# Minibinder interface on a GIY-YIG catalytic domain-containing protein

An arginine in a target loop stands out at this site: the starting minibinder surrounds it with an aspartate, an isoleucine and a phenylalanine. The target is a GIY-YIG catalytic domain-containing protein, possibly just one domain of it, and the binder has 84 residues. All structures and effects here are computed, and no binding has been measured.

Target sequence: MERVIYVGDAKDVIKRILTNHCRGNVEGSAFRKHVAESMGYKIKTTYRSSGSKKVRIDHPNPSEAEKKITAYIRSGKWKYVICDSYEEAHDFQWYVIERLKPLLNKDCKAWNSKNFQRCQILLNQLESSKALDCEQLKNALSGPGVYVFYHTENLNYLGDK

Starting binder: QFNFDDDDDMDFEEYMRRFLQSLRQLRQQMGGRFDDDDEDYLSYAESIYDDAQTQGYTAEDQAIFRSYFRSTYQSLYQRYLRNQ

Backbone model:
């Protein structure tokens, strides 16, 4: 049975999934960072000579670790819903987190619906949608919204166990 | 302004270098109108350029990144023009 792993929002849901999560690195994706940590990797923050923050997996071969994270993510499935605006998506994201109890969303926040009935409609749409992998998402219509990642594999044994 | 007409013919590392240069120039021009989401976009571009220099990306990954950066930059640039 697939488990609810992570919930997120974006101004462009499909782009966020396809770039930041499915083929990026931990600097560009809090989701990838949480996956890495759940696999037992540590995260290192350093600074470029320009002063900008650099975030990478603290590992002798970070690219190999990133490939394992990418393989995990690409073997999972996504559901999403497009909202009327990013502001609606951001509010709805908290409703979804509270209802679905995703494994990796560690931030807890007391949430009162600004539009409870609208959130119920959006959640029904989300839960009834077809779960898609990264390849299937390439042709999906995008916009601001909320996405949910599902997977069956236990993260703890997928790292350098 | 970053010109995307020839981007598919350009080596991906060179593409990212020129793109970042243009994005940093736009950041300078926008000042405070370059918000936290725009800063995250810049940071993400920096992270992809770093990894392009060290480990590289597949042709498919490069195409998806080029498409993403093109569309996001065009949106940002139009926002800048509207607010000049």
């Amino acid at each position: 049975m697939e488990r609810v792993i992570y919930v997120g929002d974006a101004k462009d849901v499909i782009k966020r999934i396809l770039t930041n999560h499915c083929r990026g690195n931990v600097e560009g994706s809090a989701f990838r960072k949480h996956v890495a940590e759940s696999m037992g990797y540590k995260i290192k923050t350093t600074y470029r000579s320009s002063g900008s923050k650099k975030v990478r997996i603290d590992h002798p071969n970070p690219s190999e670790a990133e490939k394992k994270i990418t393989a995990y993510i690409r073997s999972g499935k996504w559901k999403y819903v497009i909202c009327d605006s990013y502001e609606e998506a951001h509010d709805f994201q908290w409703y979804v987190i509270e209802r679905l109890k995703p494994l990796l969303n560690k931030d807890c926040k007391a949430w009162n619906s600004k539009n409870f009935q609208r959130c119920q409609i959006l959640l029904n749409q989300l839960e009834s949608s077809k779960a898609l992998d990264c390849e299937q998402l390439k042709n999906a219509l995008s916009g601001p919204g909320v996405y949910v990642f599902y997977h069956t594999e236990n993260l703890n044994y997928l790292g350098d166990k | 302004q970053f010109n995307f007409d020839d981007d598919d013919d350009m080596d991906f590392e060179e593409y990212m270098r020129r793109f970042l240069q243009s994005l940093r120039q736009l950041r300078q021009q926008m000042g405070g109108r370059f918000d936290d989401d725009d800063e995250d976009y810049l940071s993400y571009a920096e992270s992809i350029y770093d990894d392009a220099q060290t480990q590289g990306y597949t042709a498919e990954d490069q195409a998806i990144f080029r498409s993403y950066f093109r569309s996001t930059y065009q949106s940002l640039y139009q926002r800048y023009l509207r607010n000049q």

Binder helix 3 covers that arginine, Arg23, and nearby Thr19, while helix 2 reaches the target's strand residues Arg48 and Arg56. Mutations are always in the binder, and each design is compared with the parent sequence, the best one up to that point.

## The periphery and the face toward target Arg23

The mutation p.Ser22Gly is predicted to be tolerated. Neither residue at this helix 1 position makes steady contact with the target, and the parent sequence stays.

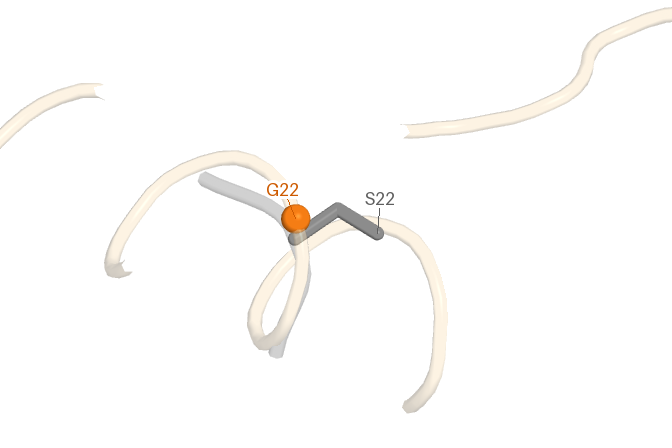
Close-up of p.Ser22Gly, with the old side chain in gray and the new in orange; target residues, blue elsewhere, are too distant to appear. Throughout, dashed lines are the polar contacts of just the one model drawn; the description keeps to bonds found in a majority of the models.

In helix 3, p.Thr72Gln is also predicted to be tolerated and is not adopted. Glutamine, like threonine, has no lasting target partner here, although binder Ile64 gains packing against target Thr19.

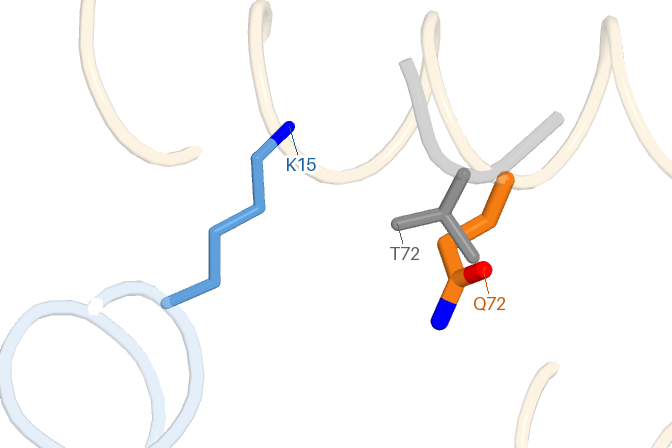
Position 72 in p.Thr72Gln, with target Lys15.

For p.Ile64Pro, the predicted effect is damaging. Proline still rests against target Arg23, but binder Glu60 loses its salt bridge to target Lys138. Proline lacks the backbone NH needed for helical hydrogen bonding, so it may distort helix 3. The parent keeps isoleucine.

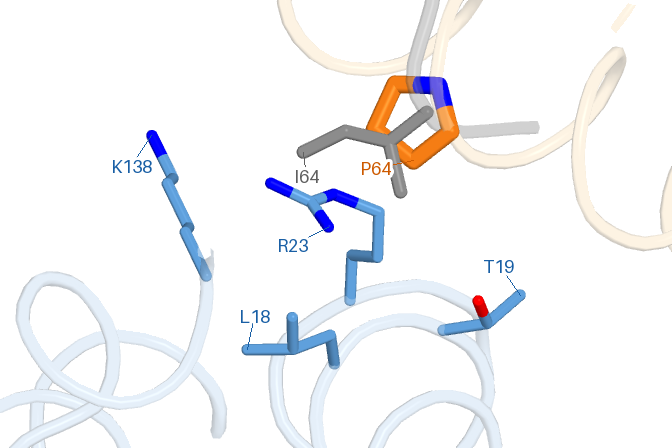
The p.Ile64Pro site among target Leu18, Thr19, Arg23 and Lys138.

The loop mutation p.Gly56Glu is predicted to be advantageous and enters the parent sequence. Neither residue touches the target steadily. Binder Ile64 picks up target Thr19, but that also happens with p.Thr72Gln to no benefit, so the contacts leave the gain unexplained.

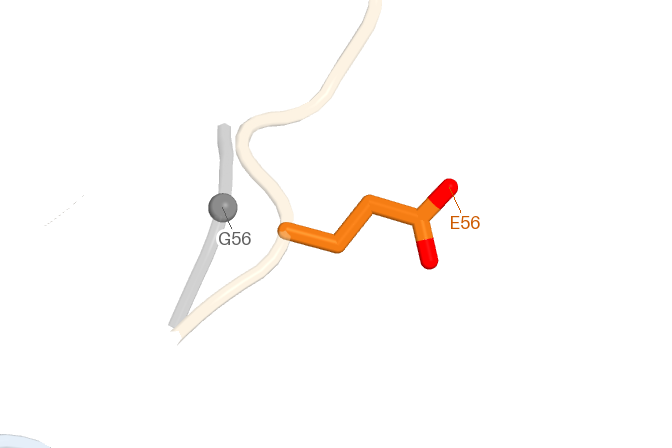
Close-up of p.Gly56Glu, with no target residue near enough to draw.

## The charged patches and their neighbors

Together, p.Asp40Glu and p.Asp50Glu in helix 2 are predicted to be advantageous, and both are carried forward. Position 40 has no steady contact either way. Binder Glu50 keeps the aspartate's salt bridges to target Arg48 and Arg56 and adds packing on Arg48, despite lying near the like-charged target Glu27. Binder Tyr44 loses its packing on target Thr19. The extra methylene at position 50 plausibly improves the fit, though neither mutation is tested alone.

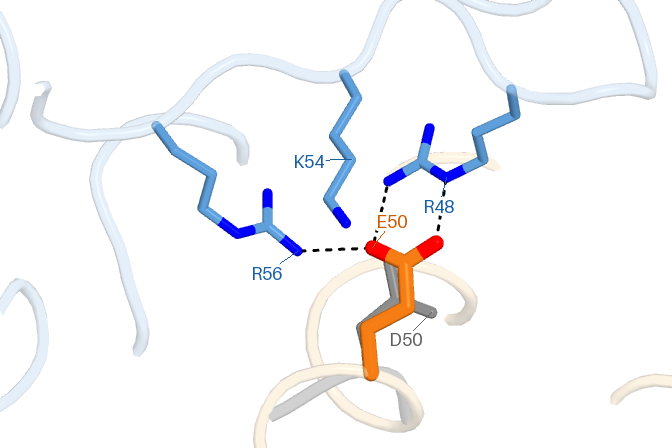
The p.Asp50Glu mutation beside target Arg48, Lys54 and Arg56.

Combining p.Ser47Asp, p.Asp61Gln and p.Ser71Tyr is predicted to be severely damaging. No reliable binding arrangement emerges, and the design is dropped. In the parent, Ser47 hydrogen-bonds to target Asn25 and packs on Glu27, Asp61 pairs with target Arg23 and Arg74, and Ser71 hydrogen-bonds to target Lys15. Repulsion from Glu27, lost charge pairing and added bulk are all possible causes.

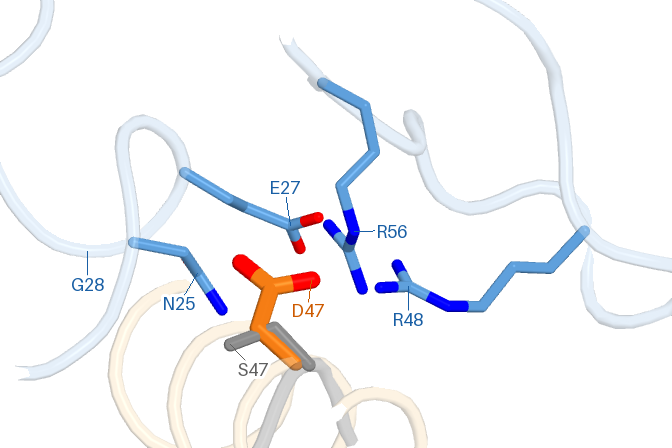
The p.Ser47Asp variant laid onto the parent's pose, near target Asn25, Glu27 and Arg56.

A design with p.Glu50Asn and p.Glu60Asp is predicted to be damaging and is set aside. Binder Asp60 preserves the salt bridges to target Arg23 and Lys138, whereas Asn50 only grazes target Arg48, Lys54 and Arg56. Binder Phe65 gains target Gly24, but the binder's Asp37 loses target Lys11 and its Tyr44 loses Asn20. The missing charge at position 50 seems the likelier cause.

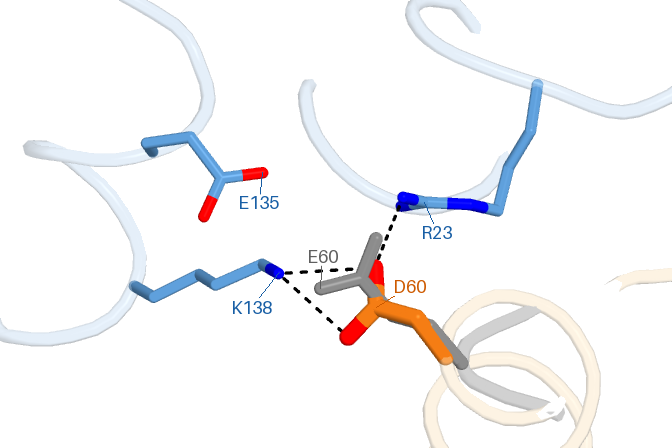
Position 60 in p.Glu60Asp, with target Arg23, Glu135 and Lys138.

The pair p.Asp37Trp and p.Glu60Trp has a damaging predicted effect, leaving the parent unchanged. Binder Trp37 gives up the salt bridge to target Lys11 and finds no replacement. Binder Trp60 lies against target Arg23, Glu135 and Lys138 but cannot form the former ion pairs. Elsewhere, binder Ile64 gains target Leu18 and binder Glu50 stops packing on target Arg48. Aromatic bulk appears a poor exchange for charge at one or both positions.

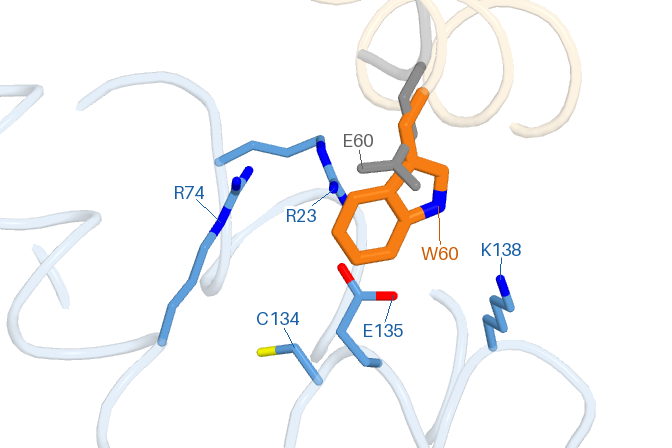
The p.Glu60Trp site with target Arg23, Arg74, Glu135 and Lys138.

On its own, p.Ile64Leu is predicted to be tolerated, and the parent stands. Leucine keeps the packing on target Arg23 but not on Thr19. Binder Asp37 loses its bridge to target Lys11, while binder Glu50 no longer sits close to target Glu27. Either aliphatic isomer seems adequate against the arginine's hydrocarbon stem.

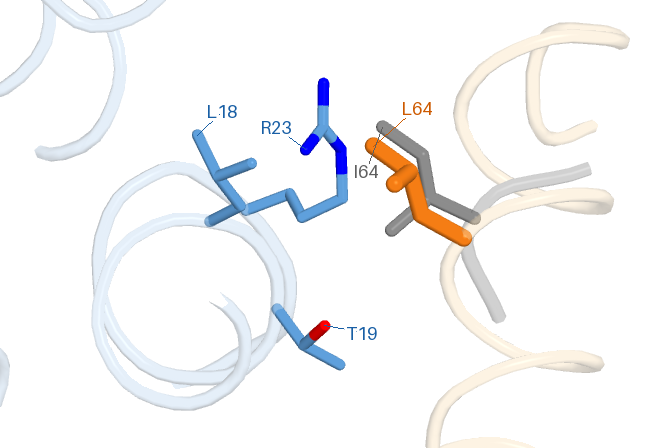
Close-up of p.Ile64Leu with target Leu18, Thr19 and Arg23.

## The aromatic cluster and surrounding polar contacts

Jointly, p.Tyr44Phe, p.Glu50Lys and p.Phe65Ile are predicted to be highly damaging. The complex has no dependable pose, and none is kept. The parent's Tyr44 hydrogen-bonds to the backbone of target Thr19 and packs on Asn20 and Gly28, while its Phe65 covers target Thr19 and Arg23. Lysine at position 50 would face the target arginines that glutamate pairs with, making repulsion a plausible contributor.

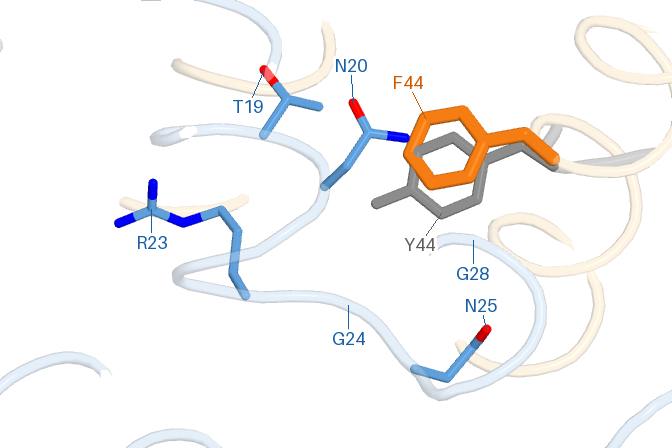
The p.Tyr44Phe variant superimposed on the parent's pose, with target Thr19, Asn20 and Gly28.

The set p.Tyr44Phe, p.Ile64Leu and p.Phe65Tyr is predicted to be damaging and is not retained. Binder Phe44 packs on target Thr19, Asn20 and Gly28 but lacks the hydroxyl for the backbone bond. Binder Leu64 and Tyr65 both cover target Thr19 and Arg23, and Tyr65 adds a bond to the backbone of target Gly24. Binder Glu60 loses its bridge to target Arg23. Since leucine is tolerated alone, suspicion falls on the aromatic changes.

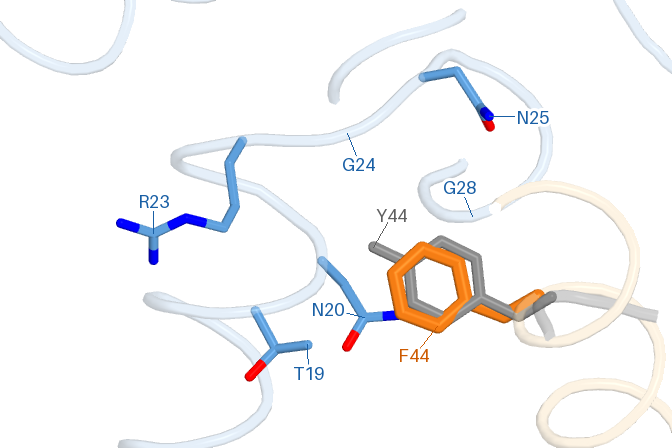
Position 44 in p.Tyr44Phe, among target Thr19, Asn20, Gly24 and Gly28.

With p.Tyr44Ile and p.Glu60Asp, the combination is predicted to be tolerated, so the parent remains. Binder Ile44 touches only target Gly28, and Asp60 keeps the glutamate's salt bridges. The tyrosine's hydrogen bond thus looks dispensable, and its loss is unlikely to explain the previous design alone. The result also points further toward Asn50 as the liability in the earlier Asp60 design.

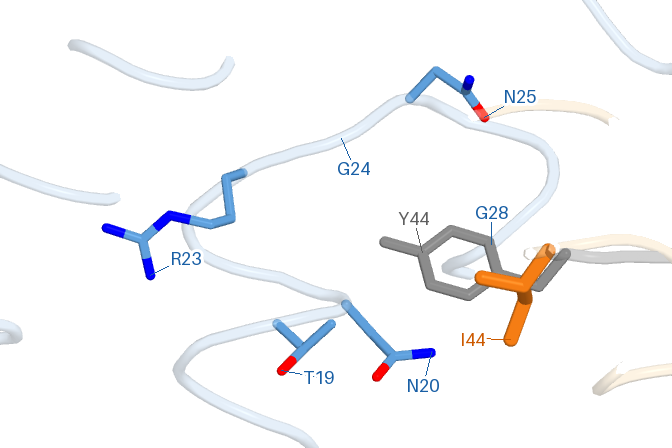
The p.Tyr44Ile site with target Thr19, Asn20 and Gly28.

Introducing p.Ser43Asp, p.Glu50Trp and p.Phe65Leu is predicted to be severely damaging. No convincing complex forms, and the design is discarded. Binder Ser43 hydrogen-bonds to target Glu27, which may repel an aspartate. Tryptophan removes the charge facing target Arg48 and Arg56, and leucine removes the ring over target Thr19 and Arg23. Their shares cannot be separated.

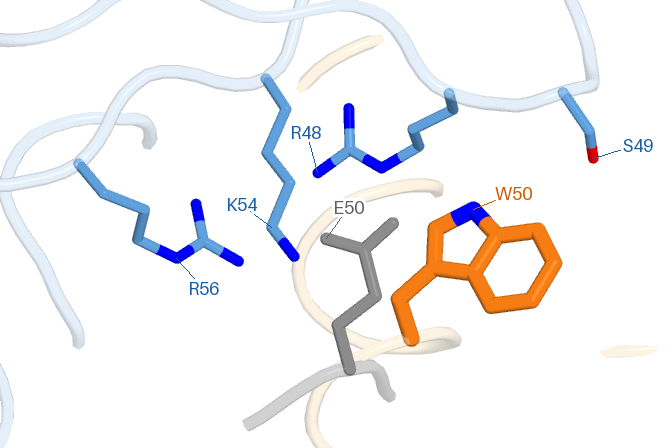
The p.Glu50Trp variant near target Arg48, Ser49, Lys54 and Arg56.

For p.Asp51Lys, p.Asp61Gln and p.Tyr68His, the prediction is strongly damaging. The binder's placement becomes uncertain, and the parent is kept. Its Asp51 bonds to target Asn25 and pairs with Arg56, its Asp61 pairs with target Arg23 and Arg74, and its Tyr68 packs on target Lys15 and Thr19. Reversing one charge and removing another probably hurts, although histidine may contribute.

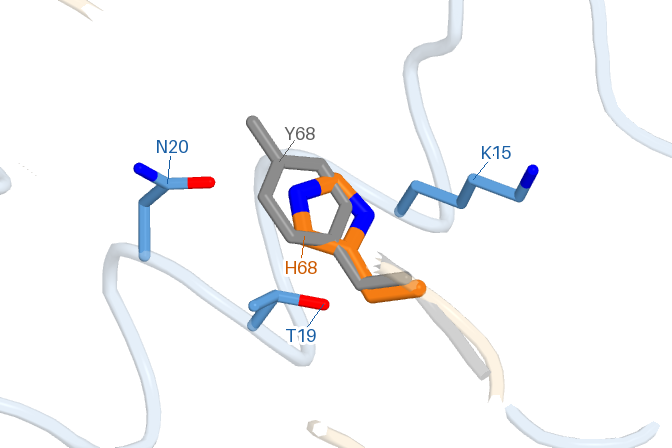
The p.Tyr68His variant placed on the parent's pose, with target Lys15, Thr19 and Asn20.

## The edge at target Ser50

The combination p.Arg24Phe, p.Ser47Gly and p.Arg70Lys is predicted to be advantageous and becomes the parent sequence. In helix 1, binder Phe24 packs on target Ser50, where arginine had no steady contact, and binder Arg27 and Glu46 gain hydrogen bonds to that serine. Binder Gly47 trades serine's contacts with target Asn25 and Glu27 for a backbone bond to target Arg56, and binder Tyr44 now packs on Glu27. Position 70 has no steady partner either way.

Binder Asp37, Ser43 and Ser71 lose their links to target Lys11, Glu27 and Lys15, respectively. The binder may be settling toward the target's strands, but no single mutation can be credited.

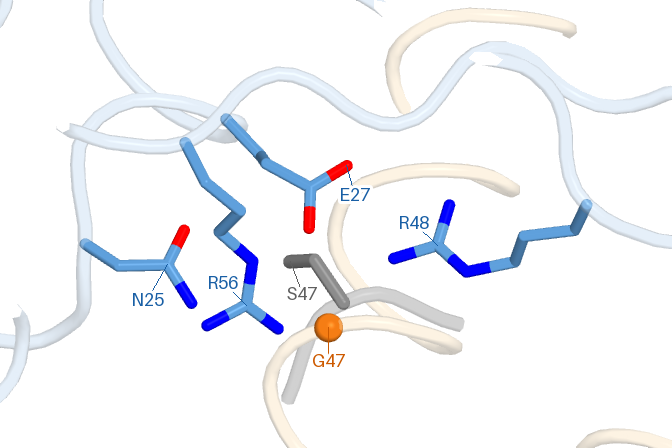
Close-up of p.Ser47Gly with target Asn25, Glu27, Arg48 and Arg56.

## The whole interface

This last design is the best overall, with a confidently modelled interface and a large predicted advantage over the start. It carries p.Arg24Phe, p.Asp40Glu, p.Ser47Gly, p.Asp50Glu, p.Gly56Glu and p.Arg70Lys.

Final binder: QFNFDDDDDMDFEEYMRRFLQSLFQLRQQMGGRFDDDDEEYLSYAEGIYEDAQTQEYTAEDQAIFRSYFKSTYQSLYQRYLRNQ

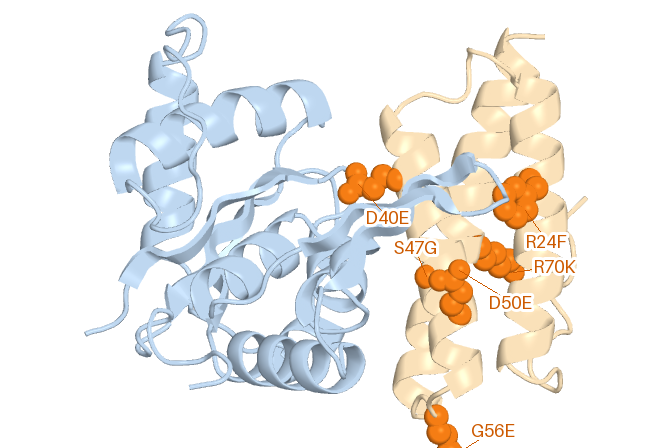
The final complex, with the target pale blue, the binder pale orange and side chains that differ from the start as orange spheres.

The predictions favor acidic binder residues against the target's basic patches: Glu50 and Asp51 toward the strands bearing Arg48, Lys54 and Arg56, and Asp61 with either acid at position 60 toward Arg23, Arg74 and Lys138. Over target Thr19 and Arg23, they favor isoleucine or leucine at binder position 64, flanked by Phe65 and Tyr68. Binder position 44 accepts tyrosine or isoleucine. The best design also has glycine at 47 and phenylalanine at 24, the latter against target Ser50.

The predictions disfavor proline at binder position 64, neutralizing or reversing the interface acids, and new acids beside target Glu27. Apart from the proline, those warnings rest on combined mutations.